The target was a DivIVA domain-containing protein from Halobacteria.

Target sequence: MGRTNPTYRGFLDGYEGEFDDYRRALRRRHQADFDRLFDGARAFADAAGYANHLDRDTLVLVSMLLAHEERLREQSDEIARLRAAVEAGDEAPDSVADERRTDGAQ

Starting binder: SSALNVSEEEKKRVKKKFVEYTNIIIDPESSEKEKAKAFEKFAKVFKKYEKNPELSKFALFNLVFIKAVLVQ

The two are predicted to dock like this:
Amino acid sequence: MGRTNPTYRGFLDGYEGEFDDYRRALRRRHQADFDRLFDGARAFADAAGYANHLDRDTLVLVSMLLAHEERLREQSDEIARLRAAVEAGDEAPDSVADERRTDGAQ
Amino acid sequence: SSALNVSEEEKKRVKKKFVEYTNIIIDPESSEKEKAKAFEKFAKVFKKYEKNPELSKFALFNLVFIKAVLVQ
């Protein structure tokens, strides 16, 4: 039972291809942003393919928004971790957490 | 009224406007005043063509892209 609609992934590739000139005209930093946005849309292709009753153009945009929301949440979580590490700096045995992370961080 | 039945040539011109405004908005060298003006122009064009599915979806793509660039 497939979660992915191969036709939808083909649509997404074609849709991205329609923006080739658009992408080429962007500055390099924004070309990276463009690529990341479409990579995000692909990460939600299973859900999009399953919701095949919706317009596919709309599904691409929703997938991009969901991927971006996920990235924002991940960034917020990382900021929280960094703040906690800074606040714990005077009581933490400093780099020991990194060595422990090497042993327990798979 | 006629925005739903838009010629291919007019669609190309309108898409260029959305791209023009998008480029101003995402450009870090644009002033806050220039970005605000570009958003205002974007919104007026979007409203004018809101009933045309192709143009409205293209505008929405640009808004999603703007968000992705500005909110990183």

All structures and binding outcomes here came from computation rather than experiment.

## Trial 1: Leu60, Phe61 and Phe65

The binder received lysine in place of Leu60, histidine in place of Phe61 and methionine in place of Phe65, all in helix 3. The leucine had grazed target Leu61, while both phenylalanines lay against a hydrophobic patch including target Tyr22 and Phe34. The mutations appeared to impair predicted binding severely. No reliable complex emerged, perhaps because the patch lost nonpolar cover.

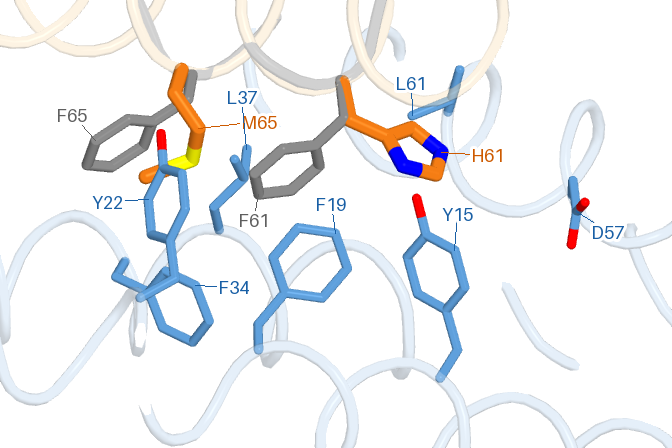
Histidine in place of Phe61 and methionine in place of Phe65 (old gray, new orange), overlaid on the earlier pose near target Phe19, Tyr22 and Phe34 (blue). In every panel, a dashed line is a polar contact in that particular model; the text follows the consensus of the predictions, so the two can differ.

## Trial 2: Lys57 and Lys67

Methionine went in place of Lys57 and arginine in place of Lys67. These helix 3 lysines had formed salt bridges, the first with target Asp55 and Asp57, the second with target Glu69. Carrying both mutations, the binder formed a far weaker predicted interaction than the starting design. Its placement became uncertain, possibly reflecting the charge lost at position 57.

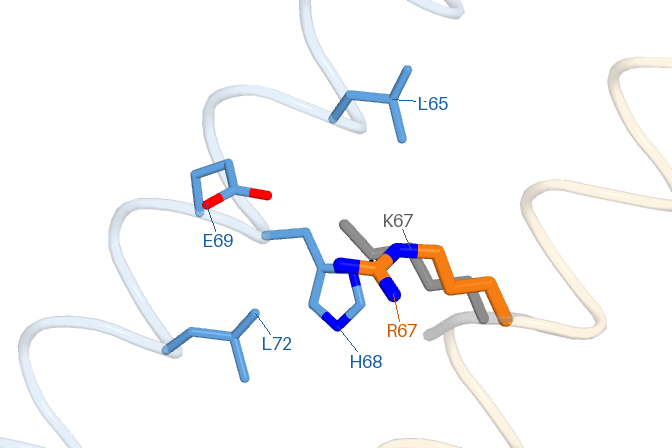
Arginine in place of Lys67, near target His68 and Glu69.

## Trial 3: Asn62

Helix 3 took serine in place of Asn62, which had touched and hydrogen-bonded to target Tyr22. The outcome was a large gain in predicted binding, and this became the working design. Serine kept the bond, binder Thr22 added another to the same tyrosine, and binder Val19 reached target Ala25 and Leu26. The smaller side chain may have let helix 1 settle closer.

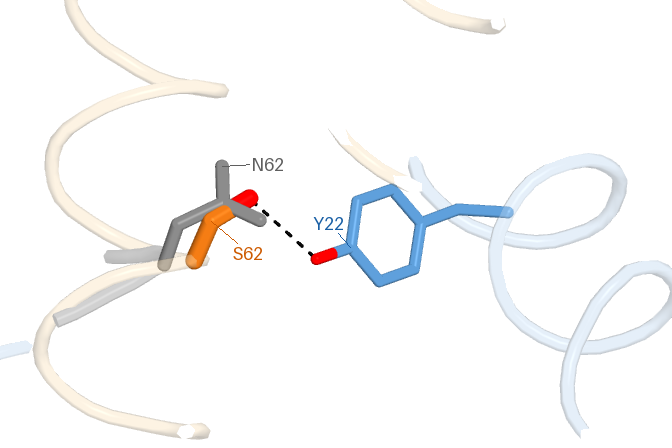
Serine in place of Asn62, beside target Tyr22.

## Trial 4: Pro28

Isoleucine went in place of Pro28, a loop residue resting against target Arg29. After this mutation, predicted affinity was about the same, and proline stayed. Isoleucine only brushed the arginine, suggesting that this contact contributed little.

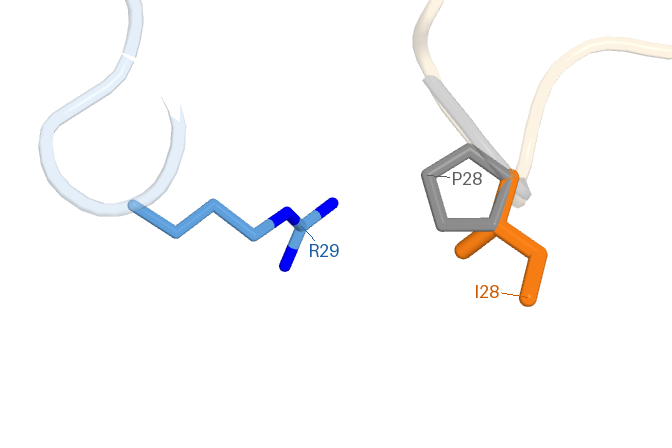
Isoleucine in place of Pro28, near target Arg29.

## Trial 5: Lys57, Phe61 and Ala68

This trial put arginine in place of Lys57, methionine in place of Phe61 and leucine in place of Ala68. The lysine had paired with target Glu18 and Asp57, the phenylalanine covered the hydrophobic patch, and the alanine met target Leu37 and His68. The combination appeared to weaken modelled binding greatly. No dependable pose remained, possibly through loss of the ring or crowding at position 68.

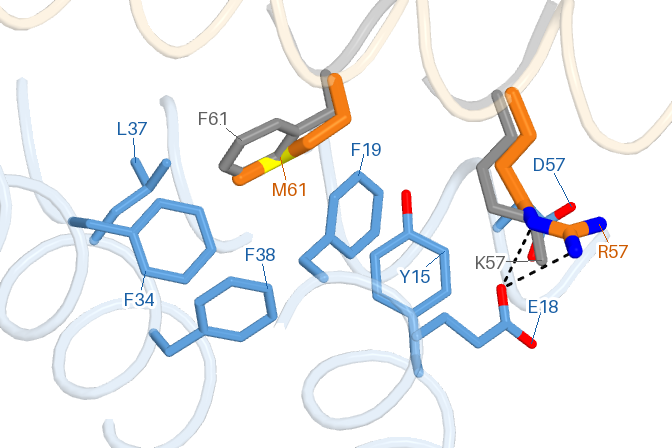
Methionine in place of Phe61 and arginine in place of Lys57, near target Glu18, Phe19, Phe34 and Asp57.

## Trial 6: Asn23, Ile26 and Val69

Helix 1 took tyrosine in place of Asn23 and alanine in place of Ile26, and helix 3 leucine in place of Val69. The originals had touched target Ala25 and Leu26, His30, and Asp33, respectively. With these mutations, the computed interaction was far weaker than the working design's. Tyrosine added contacts and leucine retained target Asp33, but alanine lost target His30, and binder Asp27 lost its salt bridge to target Arg27. Those losses may have outweighed the additions.

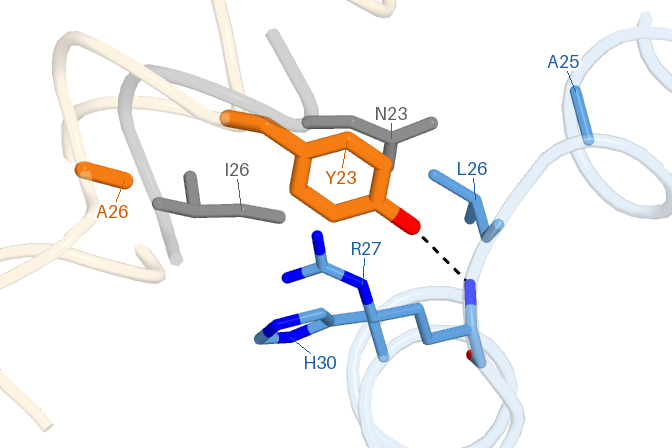
Tyrosine in place of Asn23 and alanine in place of Ile26, near target Leu26, Arg27 and His30.

## Trial 7: Val19 and Lys67

Phenylalanine went in place of Val19, which had touched target Tyr22, Ala25 and Leu26, and tyrosine in place of Lys67, a partner of target His68 and Glu69. The result was a predicted gain in binding, and both joined the working design. Phenylalanine kept valine's partners, while tyrosine lay against target Leu65 and His68 and hydrogen-bonded to Glu69. Either ring might have helped by burying more surface.

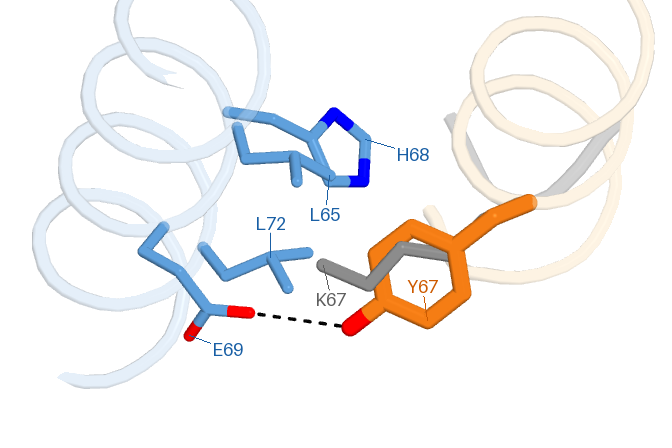
Tyrosine in place of Lys67, near target Leu65, His68 and Glu69.

## Trial 8: Val71

Helix 3 received threonine in place of Val71, whose backbone had hydrogen-bonded to target His68. Afterward, expected affinity was essentially unchanged, and valine stayed. Threonine, similar in shape, bonded to the same histidine, which may explain the tolerance.

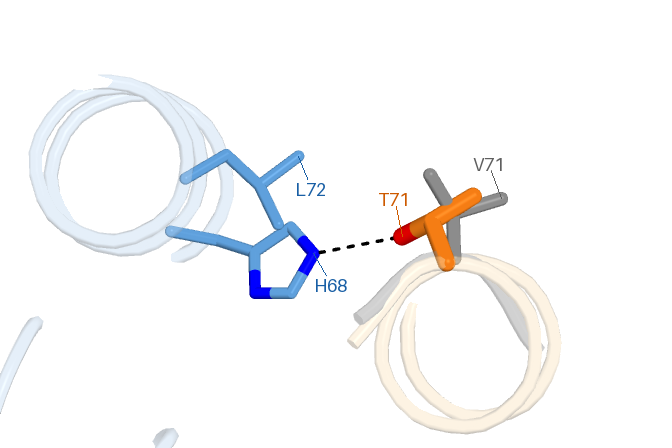
Threonine in place of Val71, near target His68 and Leu72.

## Trial 9: Lys33 and Phe65

Glutamate went in place of Lys33, a helix 2 residue without lasting target contact, and leucine in place of Phe65 on the hydrophobic patch. The pair appeared to have no real effect on predicted binding and was set aside. Leucine lost target His30 and Phe34 but kept Tyr22, Leu26, Asp33 and Leu37, suggesting that a smaller hydrophobic side chain sufficed.

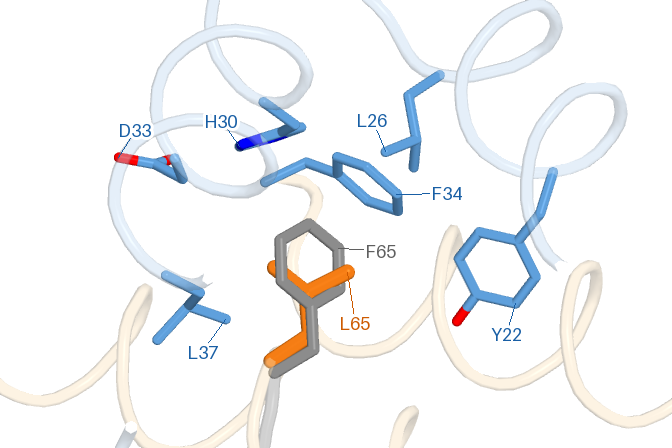
Leucine in place of Phe65, near target Tyr22, Leu26, Phe34 and Leu37.

## Trial 10: Asp27, Phe58 and Val69

The binder took glutamate in place of Asp27, alanine in place of Phe58 and histidine in place of Val69. The loop aspartate had paired with target Arg27, the phenylalanine met target Phe19 and Tyr22, and the valine touched target Asp33. So mutated, the binder formed a far weaker predicted interaction than the working design. It could not be placed reliably, and lost aromatic packing was one possible cause.

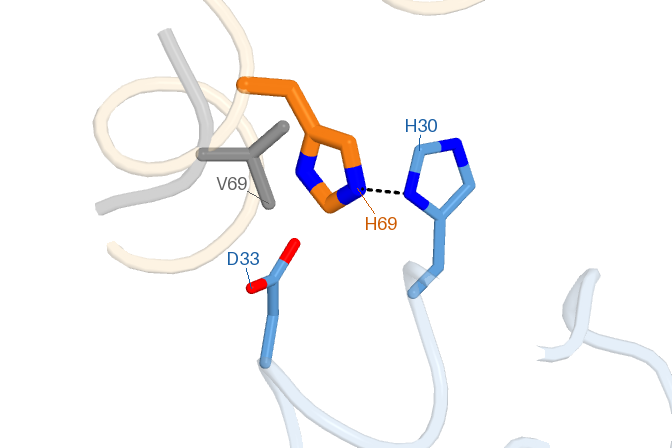
Histidine in place of Val69, near target His30 and Asp33.

## Trial 11: Pro28 and Val69

Histidine in place of Val69 was next combined with glutamate in place of Pro28. The valine had rested on target Asp33, while the proline skimmed target Arg27 and Arg29. The outcome was a large loss of computed binding. Glutamate formed a salt bridge with target Arg29, but histidine hardly reached target His30 and Asp33, suggesting a poor fit at position 69.

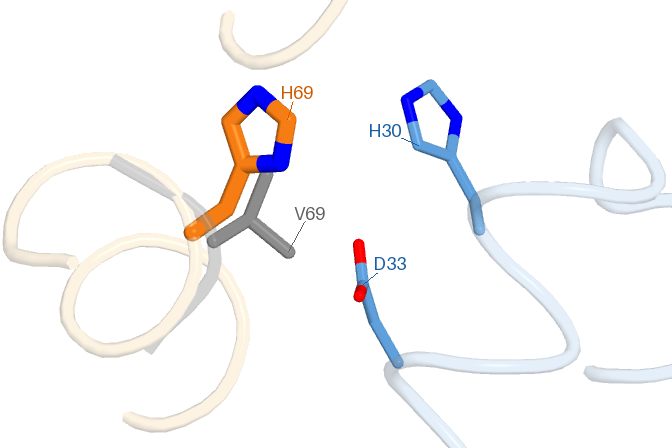
Histidine in place of Val69, with target His30 and Asp33.

## Trial 12: Phe19 and Val69

Tryptophan went in place of binder Phe19, which had covered target Tyr22, Ala25 and Leu26, and asparagine in place of Val69, beside target Asp33. After these mutations, predicted affinity was much lower. Tryptophan traded target Leu26 for Asp21, and asparagine hydrogen-bonded to target Asp33. The new polar contacts may not have repaid the lost packing.

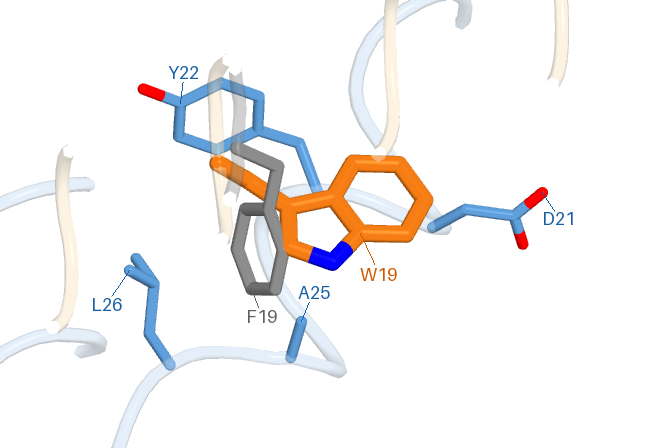
Tryptophan in place of binder Phe19, near target Asp21, Tyr22, Ala25 and Leu26.

## Trial 13: Ser1 and Val71

The binder received aspartate in place of Ser1, which had no stable target contact, and asparagine in place of Val71, whose backbone bonded to target His68. The pair appeared to impair modelled binding sharply. The bond persisted and position 1 stayed unengaged, so the contacts did not explain the drop.

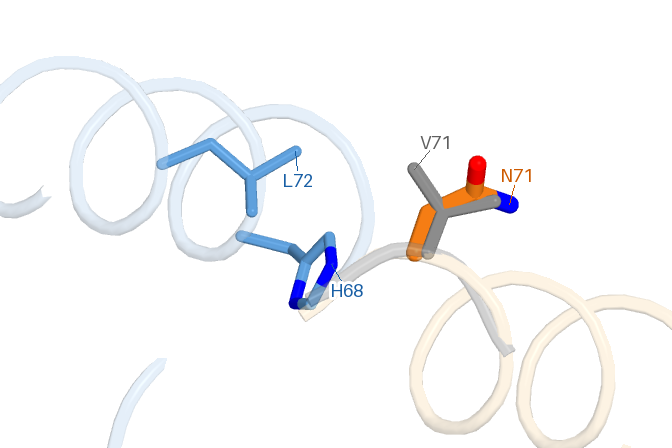
Asparagine in place of Val71, near target His68 and Leu72.

## Trial 14: Phe19 and Phe65

Valine returned in place of binder Phe19, with glutamate in place of Phe65. Both rings had touched target Tyr22 and Leu26, among other residues. Carrying this pair, the binder interacted far more weakly in the prediction than the working design did. Valine kept the same partners, but glutamate packed only against target Leu37 and sat near Asp33. Charge repulsion and lost hydrophobic contact probably contributed.

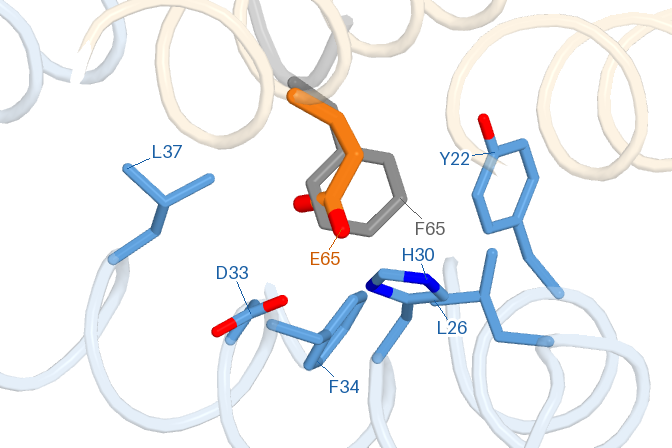
Glutamate in place of Phe65, near target Asp33 and Leu37.

## Trial 15: Ile26, Asp27 and Lys57

This trial put threonine in place of Ile26, glutamate in place of Asp27 and aspartate in place of Lys57. Their target partners had included His30, Arg27 and Glu18, respectively. The result was a steep loss of predicted binding. No trustworthy pose emerged, plausibly because the new aspartate repelled target Glu18 and Asp57, although its effect was not isolated.

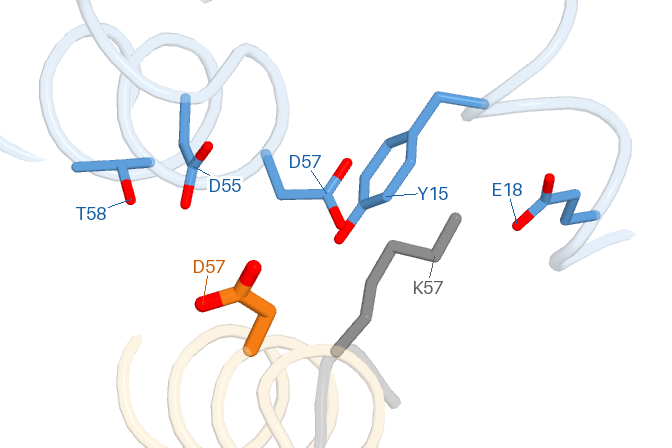
Aspartate in place of Lys57, near target Glu18, Asp55 and Asp57.

## Trial 16: Pro28, Phe65 and Val71

Isoleucine in place of Pro28, leucine in place of Phe65 and threonine in place of Val71 were combined. The old residues had met target Arg27 and Arg29, the hydrophobic patch, and target His68, respectively. After these mutations, predicted affinity was higher, and all three entered the working design. Their contacts repeated those of their earlier trials, and binder Val64 gained target Leu37. None had helped before, so small effects may have added up.

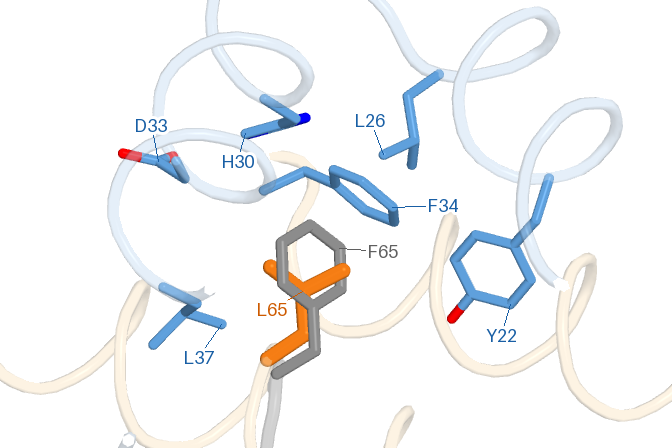
Leucine in place of Phe65, near target Tyr22, Leu26, Asp33 and Leu37.

## Trial 17: Phe19 and Tyr67

Isoleucine went in place of binder Phe19, which had touched target Tyr22, Ala25 and Leu26, and arginine in place of Tyr67, which had engaged target Leu65, His68 and Glu69. The pair appeared to reduce predicted binding greatly. Isoleucine retained only target Tyr22, and arginine made only a salt bridge to target Glu69, so lost packing at either site was a likely cause.

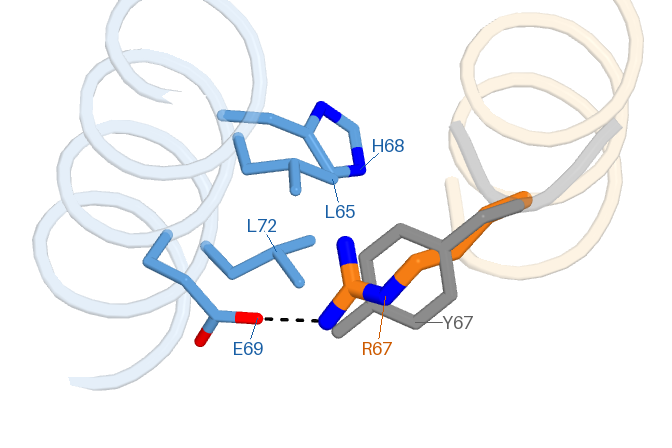
Arginine in place of Tyr67, near target Leu65, His68 and Glu69.

## The resulting design

The best design came from trial 16 and was predicted to bind far better than the start, with a confidently modelled interface.

Final binder: SSALNVSEEEKKRVKKKFFEYTNIIIDIESSEKEKAKAFEKFAKVFKKYEKNPELSKFALFSLVLIYAVLTQ

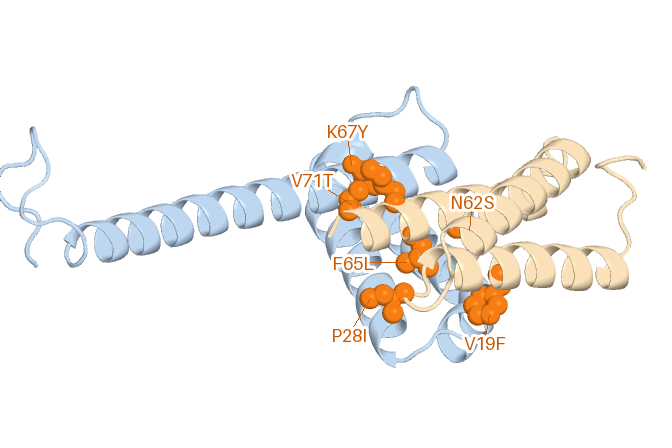
The final complex, with the target pale blue, the binder pale orange and side chains changed from the start as orange spheres.

The predictions favored a hydrophobic face on binder helix 3, with Phe58, Phe61, Val64 and leucine or phenylalanine at 65 covering the patch around target Phe19, Tyr22 and Leu37. The clearest single gain came from a small hydrogen-bonding serine at 62. Phenylalanine at 19 and tyrosine at 67 were favored as a pair. Around this core, the best binder kept Ile26 against target His30, Asp27 opposite target Arg27, Lys57 beside the target's acidic residues, valine at 69 and threonine at 71.

The predictions disfavored acidic residues at binder positions 57 and 65, removal of the rings at 58 and 61, and every replacement tried for Val69. Each of these came with other mutations, so their individual costs remained inferences.